# Minibinder design against a dihydrofolate reductase

A tyrosine on a β-strand is the landmark of this site on dihydrofolate reductase from Alphaproteobacteria. Around it lie other strand residues, including an isoleucine and a proline, and a loop carrying threonines, an aspartate and a leucine. The starting design is a helical minibinder of 78 residues. All structures here are computed, and every verdict on binding is a prediction drawn from scoring a modeled interface, with nothing measured.

Target sequence: MLNPWPSDAKFQMGDYAAKKGRASWRGKIVGWYRTDLTNLGYAIESYFEPGSVQIYPETAIEMWMPPRSD

Starting binder: MSLTEKFLIIFAELIPYETMTGRRLSVRSIVEHFLALYEDEDPEELRRAIKEALHRIARERPELKKEIKDDYPEFFED

A model of the two together, with the target as the first chain:
């Protein structure tokens, strides 16, 4: 059984997000977590290296649009 | 609560987390989470707290010792 997605989340499963600042991690949100000291955090699968996942608190990430040529 | 104790609490809660690939989170990814969470703290204080915490974890959890030393060899040098 999967836990429901938090109703207070700024991001949803499958949204594209990036680590704020000079870090280069960016990709698709594939999970969420909560700890006693972290209200909400997200697992982000790398856009450029599928299968590689990093975690960040909600306050450390921002919306990101993958580069596209339409 | 000290930064070291905060790290230890967060580590214990995140280390059993599995990604969608079924792999455990790496020690490095938990450190990156902690650094992002406490970005307003003095970087030197954060480094010292992480070093102290990783030393304690390596001692208390032998199964993680090699990974910790491989990822942060600078914390275990002379």
């Amino acid at each position: 059984m999967l836990n429901p997605w938090p109703s207070d989340a700024k991001f949803q499963m499958g949204d594209y997000a990036a680590k704020k600042g000079r870090a280069s991690w960016r990709g698709k949100i594939v999970g969420w977590y909560r700890t006693d000291l972290t209200n909400l955090g997200y697992a982000i699968e790398s856009y450029f290296e599928p299968g590689s996942v990093q975690i960040y608190p909600e306050t450390a990430i921002e919306m990101w649009m993958p580069p596209r040529s339409d | 609560m000290s930064l070291t104790e905060k790290f230890l609490i967060i580590f214990a809660e995140l280390i059993p987390y599995e990604t969608m690939t079924g792999r455990r989170l790496s020690v490095r990814s938990i450190v990156e989470h902690f650094l992002a969470l406490y970005e307003d703290e003095d970087p030197e204080e954060l480094r010292r707290a992480i070093k102290e915490a990783l030393h304690r974890i390596a001692r208390e959890r032998p199964e993680l010792k090699k990974e910790i030393k491989d990822d942060y060899p600078e914390f275990f040098e002379d």

Each trial makes one or more replacements in the parent, meaning the best binder design up to that point.

Trial 1. M20N replaces a binder loop methionine that rests against target V30. The predicted effect is neutral, and the parent stays. The asparagine only grazes target M1, M13 and V30. Since a short polar side chain does about as well as a long nonpolar one, the original contact probably contributes little.

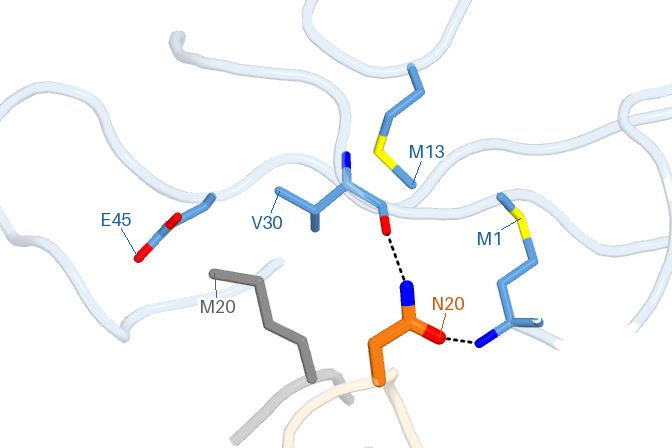
M20N is shown with target M1, M13, V30 and E45, with the old side chain in gray, the new one in orange and target residues in blue. In every panel, a dashed line is a polar contact in that particular model; the text follows the consensus of the predictions, so the two can differ.

Trial 2. M20R puts a long, positively charged side chain in place of the same methionine beside target V30. The variant is level with the parent by the score and is not kept. The arginine brushes target M13, V30 and E45 without forming a salt bridge to the glutamate. Position 20 seems tolerant of quite different chemistries.

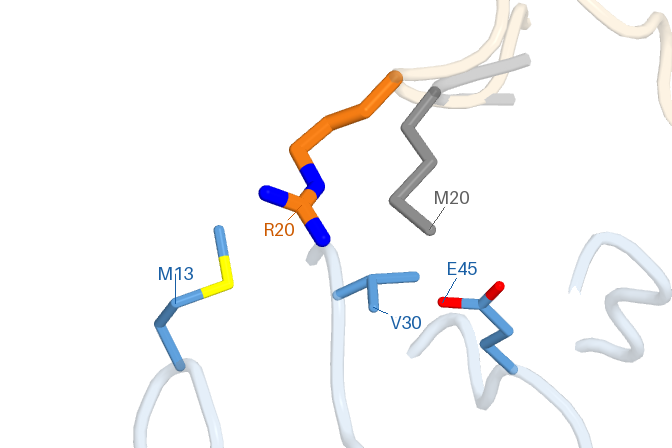
M20R is shown with target M13, V30 and E45.

Trial 3. K6Q/L14Y/A36I alters the binder's first two helices. In helix 1, K6 touches target L37 and L14 lies against target Y33 and T35, while A36 in helix 2 meets target P57. The combination is predicted to impair binding greatly and is dropped. The model cannot place this variant reliably on the target. Larger side chains at 14 and 36 may crowd a close fit, but no single replacement can be blamed.

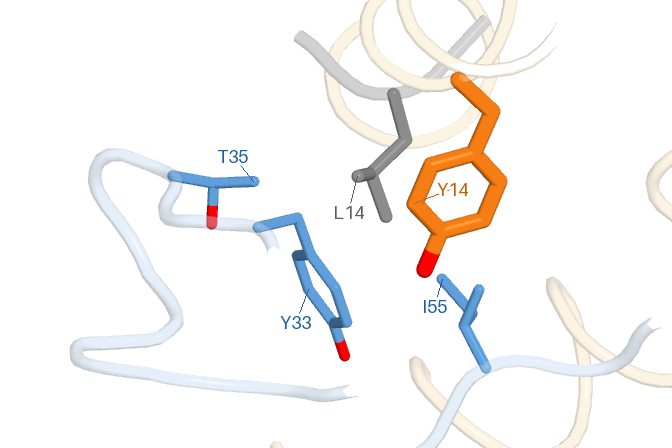
L14Y is shown with target Y33, T35 and I55.

Trial 4. L25F exchanges a binder loop leucine, in contact with target I55, for an aromatic residue. The predicted effect is positive, and this variant becomes the parent. The phenylalanine keeps the contact with target I55 and also reaches target Y33 and A43, so its ring probably covers this nonpolar strand surface more fully. Elsewhere, binder Y17 gains a hydrogen bond to the backbone of target R34, and binder M20 settles against target L2.

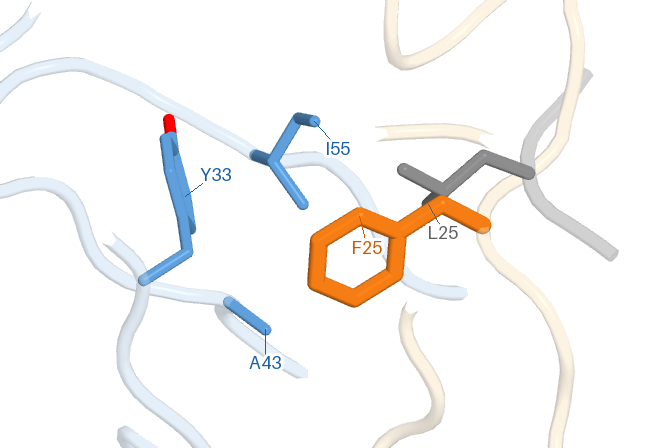
L25F is shown with target Y33, A43 and I55.

Trial 5. A36L enlarges the helix 2 alanine that sits against target P57. The variant is far inferior by the score and is set aside. The leucine touches target K19, Y56, P57 and A60, but the neighboring binder L37 loses its contact with target P57. The extra bulk may prop the helix away from the surface. A side chain can touch more of the target and still make a poorer design.

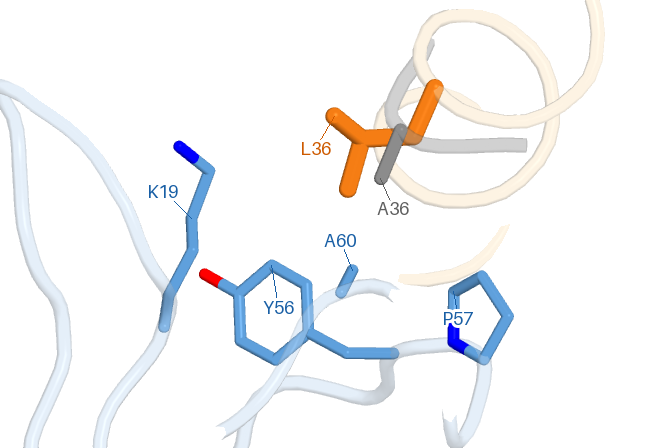
A36L is shown with target K19, Y56, P57 and A60.

Trial 6. T19W/F25N/S29K changes two loop positions and one in helix 2. In the parent, T19 contacts target V30 and V53, F25 covers target Y33, A43 and I55, and S29 meets target Q54 and I55. The predicted effect is strongly negative, so the parent stands. No dependable binding arrangement emerges. Losing the ring at 25 is a plausible cause, although the added bulk at 19 and the charge at 29 could also matter.

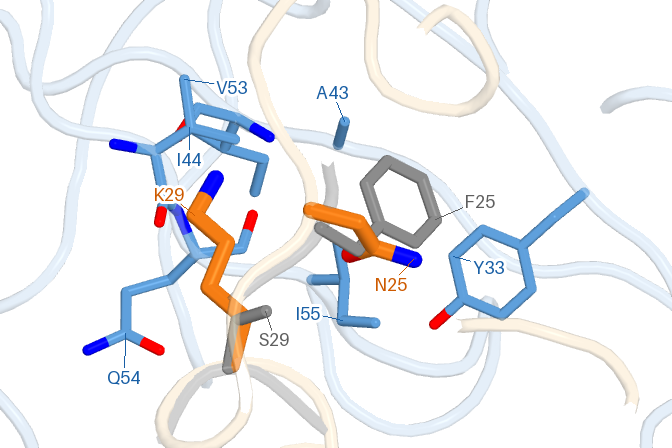
S29K and F25N are laid onto the parent's pose beside target Y33, A43, I44, V53, Q54 and I55.

Trial 7. I30R/E32R/Y38L falls entirely within helix 2. Binder I30 grazes target I55, binder E32 lies against target Q54, and binder Y38 is in faint contact with target L37. Together the replacements are predicted to impair binding severely, and none is kept. The variant's position on the target is uncertain, leaving no new contacts to interpret. The arginines make the helix much more positive, and the changes at 30 and 38 may disturb the binder's own packing, but these effects cannot be separated.

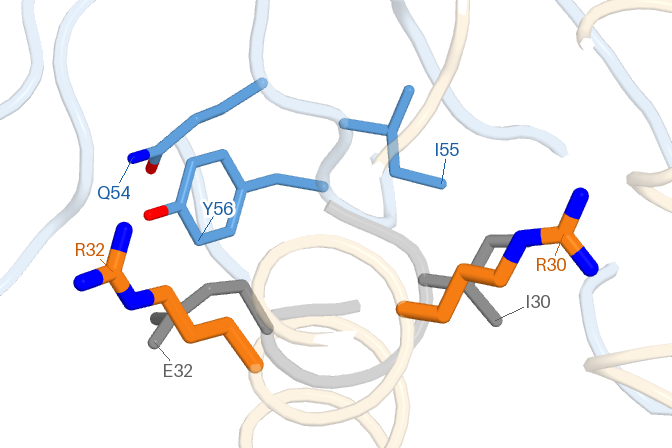
E32R and I30R are shown with target Q54, I55 and Y56.

Trial 8. L14K/F25E/E32Y replaces the binder leucine on target Y33 and T35, the phenylalanine on target Y33, A43 and I55, and the glutamate on target Q54. By the score the result is far inferior, and it is discarded. The model finds no trustworthy placement. A likely explanation is that both nonpolar residues beside target Y33 become charged, and charges are costly to bury without a partner. The share of each replacement is unknown.

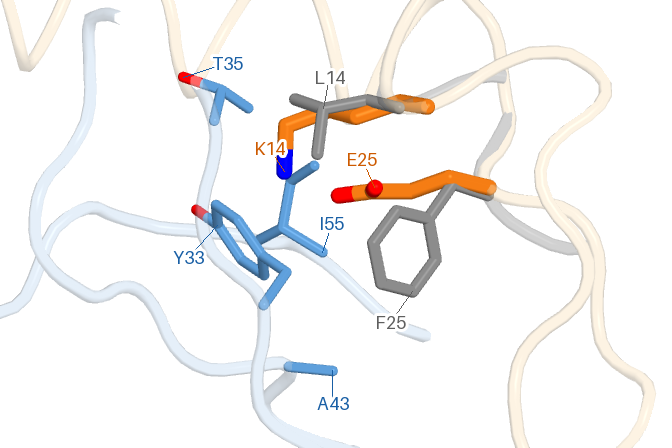
F25E and L14K are laid onto the parent's pose beside target Y33, T35, A43 and I55.

Trial 9. I30E puts a negative charge in place of the helix 2 isoleucine that just reaches target I55. The predicted effect is large and negative, and the parent is retained. The complex is no longer modeled with confidence. So faint a target contact hardly explains the loss, which suggests that the isoleucine mainly supports the binder's own fold.

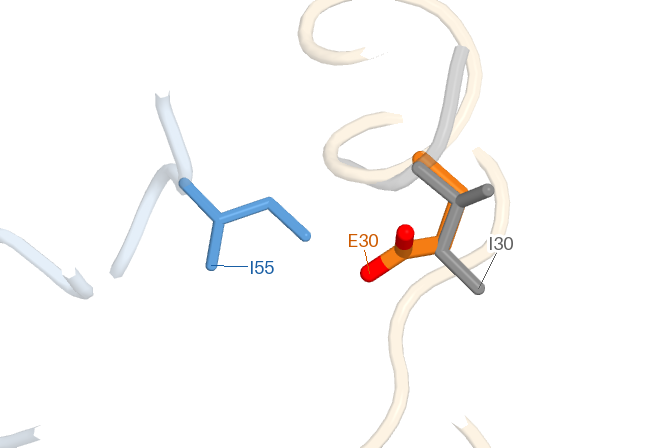
I30E is laid onto the parent's pose beside target I55.

Trial 10. I30W swaps the same isoleucine, at the edge of target I55, for a large aromatic residue. It is predicted to impair binding and is not adopted. The tryptophan still only skims target I55. However, binder M20 loses contact with target L2 and M13, and binder R23 loses its hydrogen bond to the backbone of target G51. A largely nonpolar ring may suit this position better than a charge does, while being bulky enough to shift the nearby binder loop.

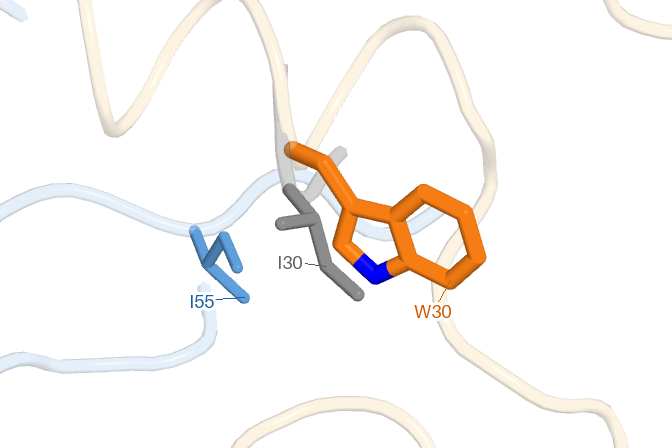
I30W is shown with target I55.

Trial 11. I30D gives that position, with its light touch on target I55, a short acidic side chain. This variant is far inferior to the parent by the score, so the isoleucine stays. As with glutamate, no reliable bound structure results. Aspartate is poorly suited both to burial and to helices, which fits the inference that position 30 needs a nonpolar residue of moderate size to hold the binder in shape.

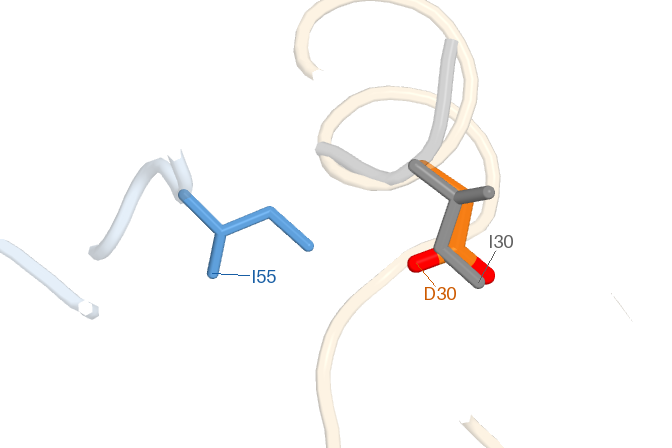
I30D is laid onto the parent's pose beside target I55.

Trial 12. E13Q turns a helix 1 glutamate into its neutral amide. The glutamate lies against target T35 and D36 and hydrogen bonds to the backbone of D36, with the two acidic side chains close together. The replacement is predicted to improve binding greatly and joins L25F in the parent. Glutamine keeps those contacts and adds a hydrogen bond to the side chain of target D36. The gain probably comes from trading charge repulsion for a hydrogen bond with almost no change in shape. It comes even though binder Y17 loses its bond to the backbone of target R34 and binder M20 leaves target L2.

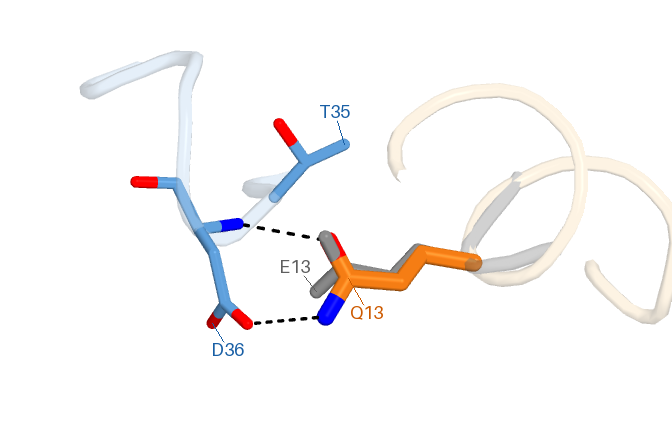
E13Q is shown with target T35 and D36.

Trial 13. E39W replaces a binder loop glutamate that is in marginal contact with target K19. Predicted binding is essentially unchanged, and the glutamate is kept. The tryptophan makes no lasting contact with the target. A large nonpolar side chain apparently offers nothing here, perhaps because it finds no surface to cover.

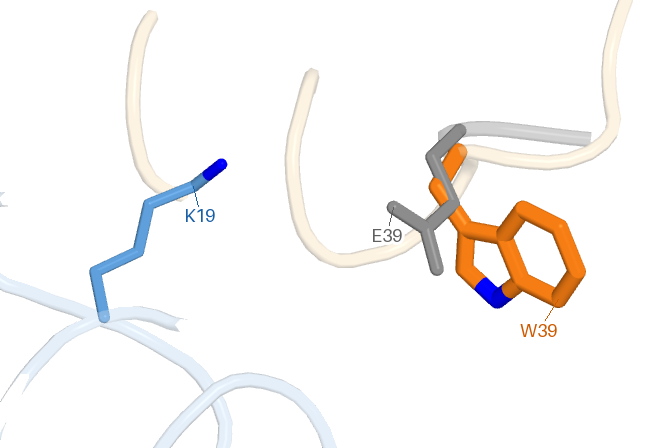
E39W is shown with target K19.

Trial 14. L37E/A53G/D78N changes binder L37, which rests on target P57 from helix 2, along with binder A53 in helix 3 and D78 at the chain's end, neither of which steadily touches the target. The variant is superior by the score, and all three replacements pass into the parent. The new glutamate stays against target P57 and also contacts and hydrogen bonds to target T38, while binder S29 loses its contact with target Q54. Binder G53 and N78 remain out of steady contact. The bond to the threonine is the most visible explanation, but L37E is not tested alone and cannot be given the credit.

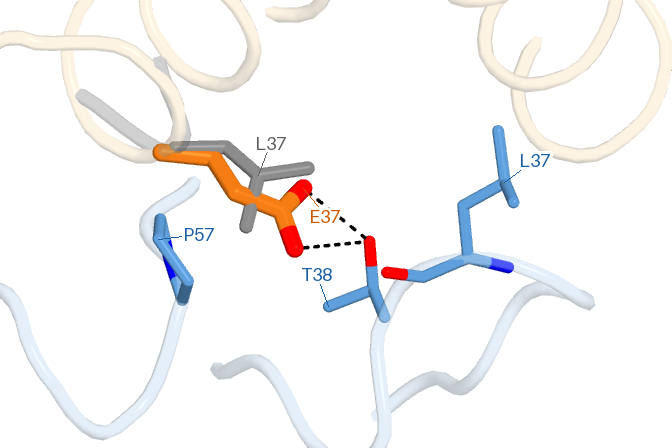
Binder L37E is shown with target L37, T38 and P57.

Trial 15. L14M exchanges the branched helix 1 leucine on target Y33 and T35 for an unbranched nonpolar residue. The predicted effect is strongly negative, and leucine remains. The methionine keeps both contacts and also reaches target I55, so the contacts do not explain the loss. Leucine's shape and lower flexibility may matter here.

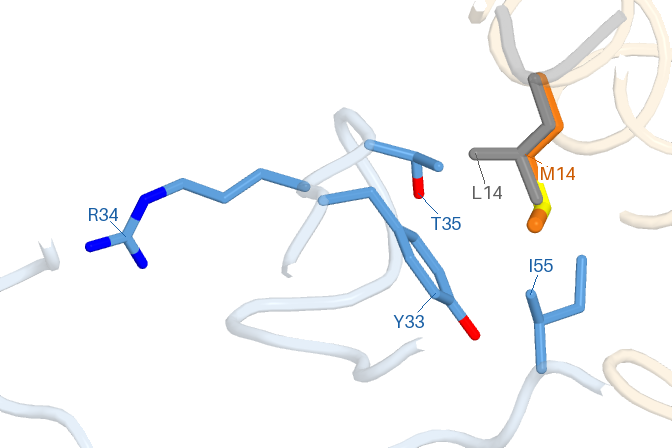
L14M is shown with target Y33, R34, T35 and I55.

Trial 16. D71S removes a charge from binder helix 4, at a position with no consistent target contact. The variant scores about the same as the parent and is not carried forward. The serine does not engage the target either, and distance from the interface probably accounts for the lack of effect.

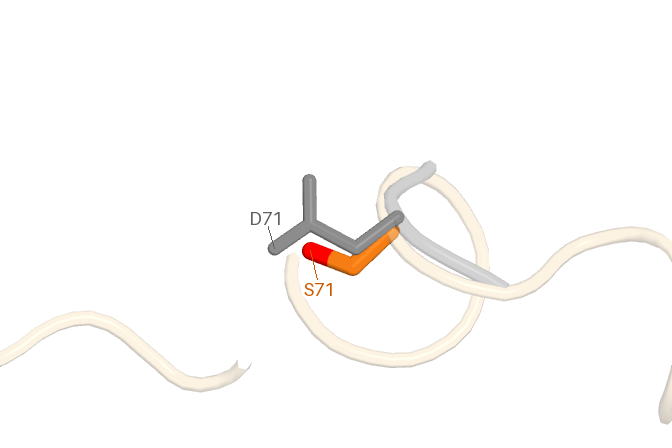
D71S is shown with no target residue near enough to be drawn.

The best design overall is the one from trial 14, which carries E13Q/L25F/L37E/A53G/D78N relative to the start. It is far superior to the starting design by the score, and its interface is predicted with confidence.

Final binder: MSLTEKFLIIFAQLIPYETMTGRRFSVRSIVEHFLAEYEDEDPEELRRAIKEGLHRIARERPELKKEIKDDYPEFFEN

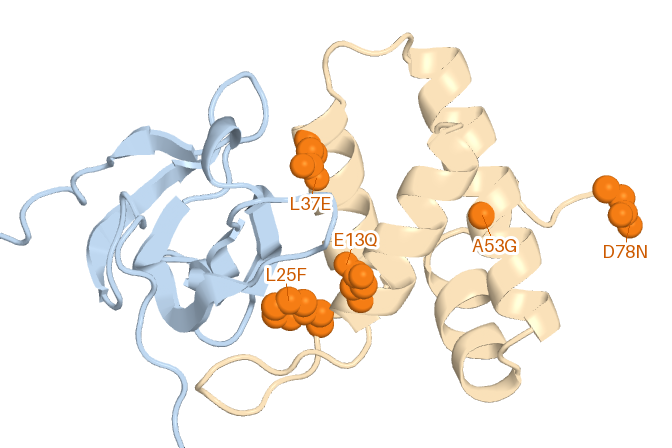
The whole final complex is shown with the target in pale blue, the binder in pale orange and the side chains that differ from the start as orange spheres.

The predictions favor a binder that covers target Y33 and I55 with well-fitted nonpolar side chains. Phenylalanine is preferred to leucine at binder position 25, and leucine to methionine at 14. Binder H33 lies across the same surface and hydrogen bonds to target Y33 and T38, while binder K6, I9 and I10 gather around target L37. In the binder loop, Y17 and R23 bond to the backbones of target R34 and G51, respectively. The roles of these histidine, helix 1 and loop contacts rest on the modeled structure, since none of those residues is replaced alone.

Along the target's loop, the predictions favor matched polar groups. The clearest case is a neutral hydrogen bond donor at binder 13, facing target D36. An acceptor at binder 37 that reaches target T38 also looks useful, though the evidence comes from a combined trial. Binder positions 20, 39 and 71 tolerate the replacements tried, even though E39 forms a salt bridge with target K19 in the final model.

The predictions disfavor a negative charge next to target D36, and extra bulk at binder 36, where alanine fits against target P57. Combinations that put polar or charged residues at binder 14 or 25 also fare badly. Binder 30 is best left as isoleucine, without a charge or a large ring, however little of the target it touches.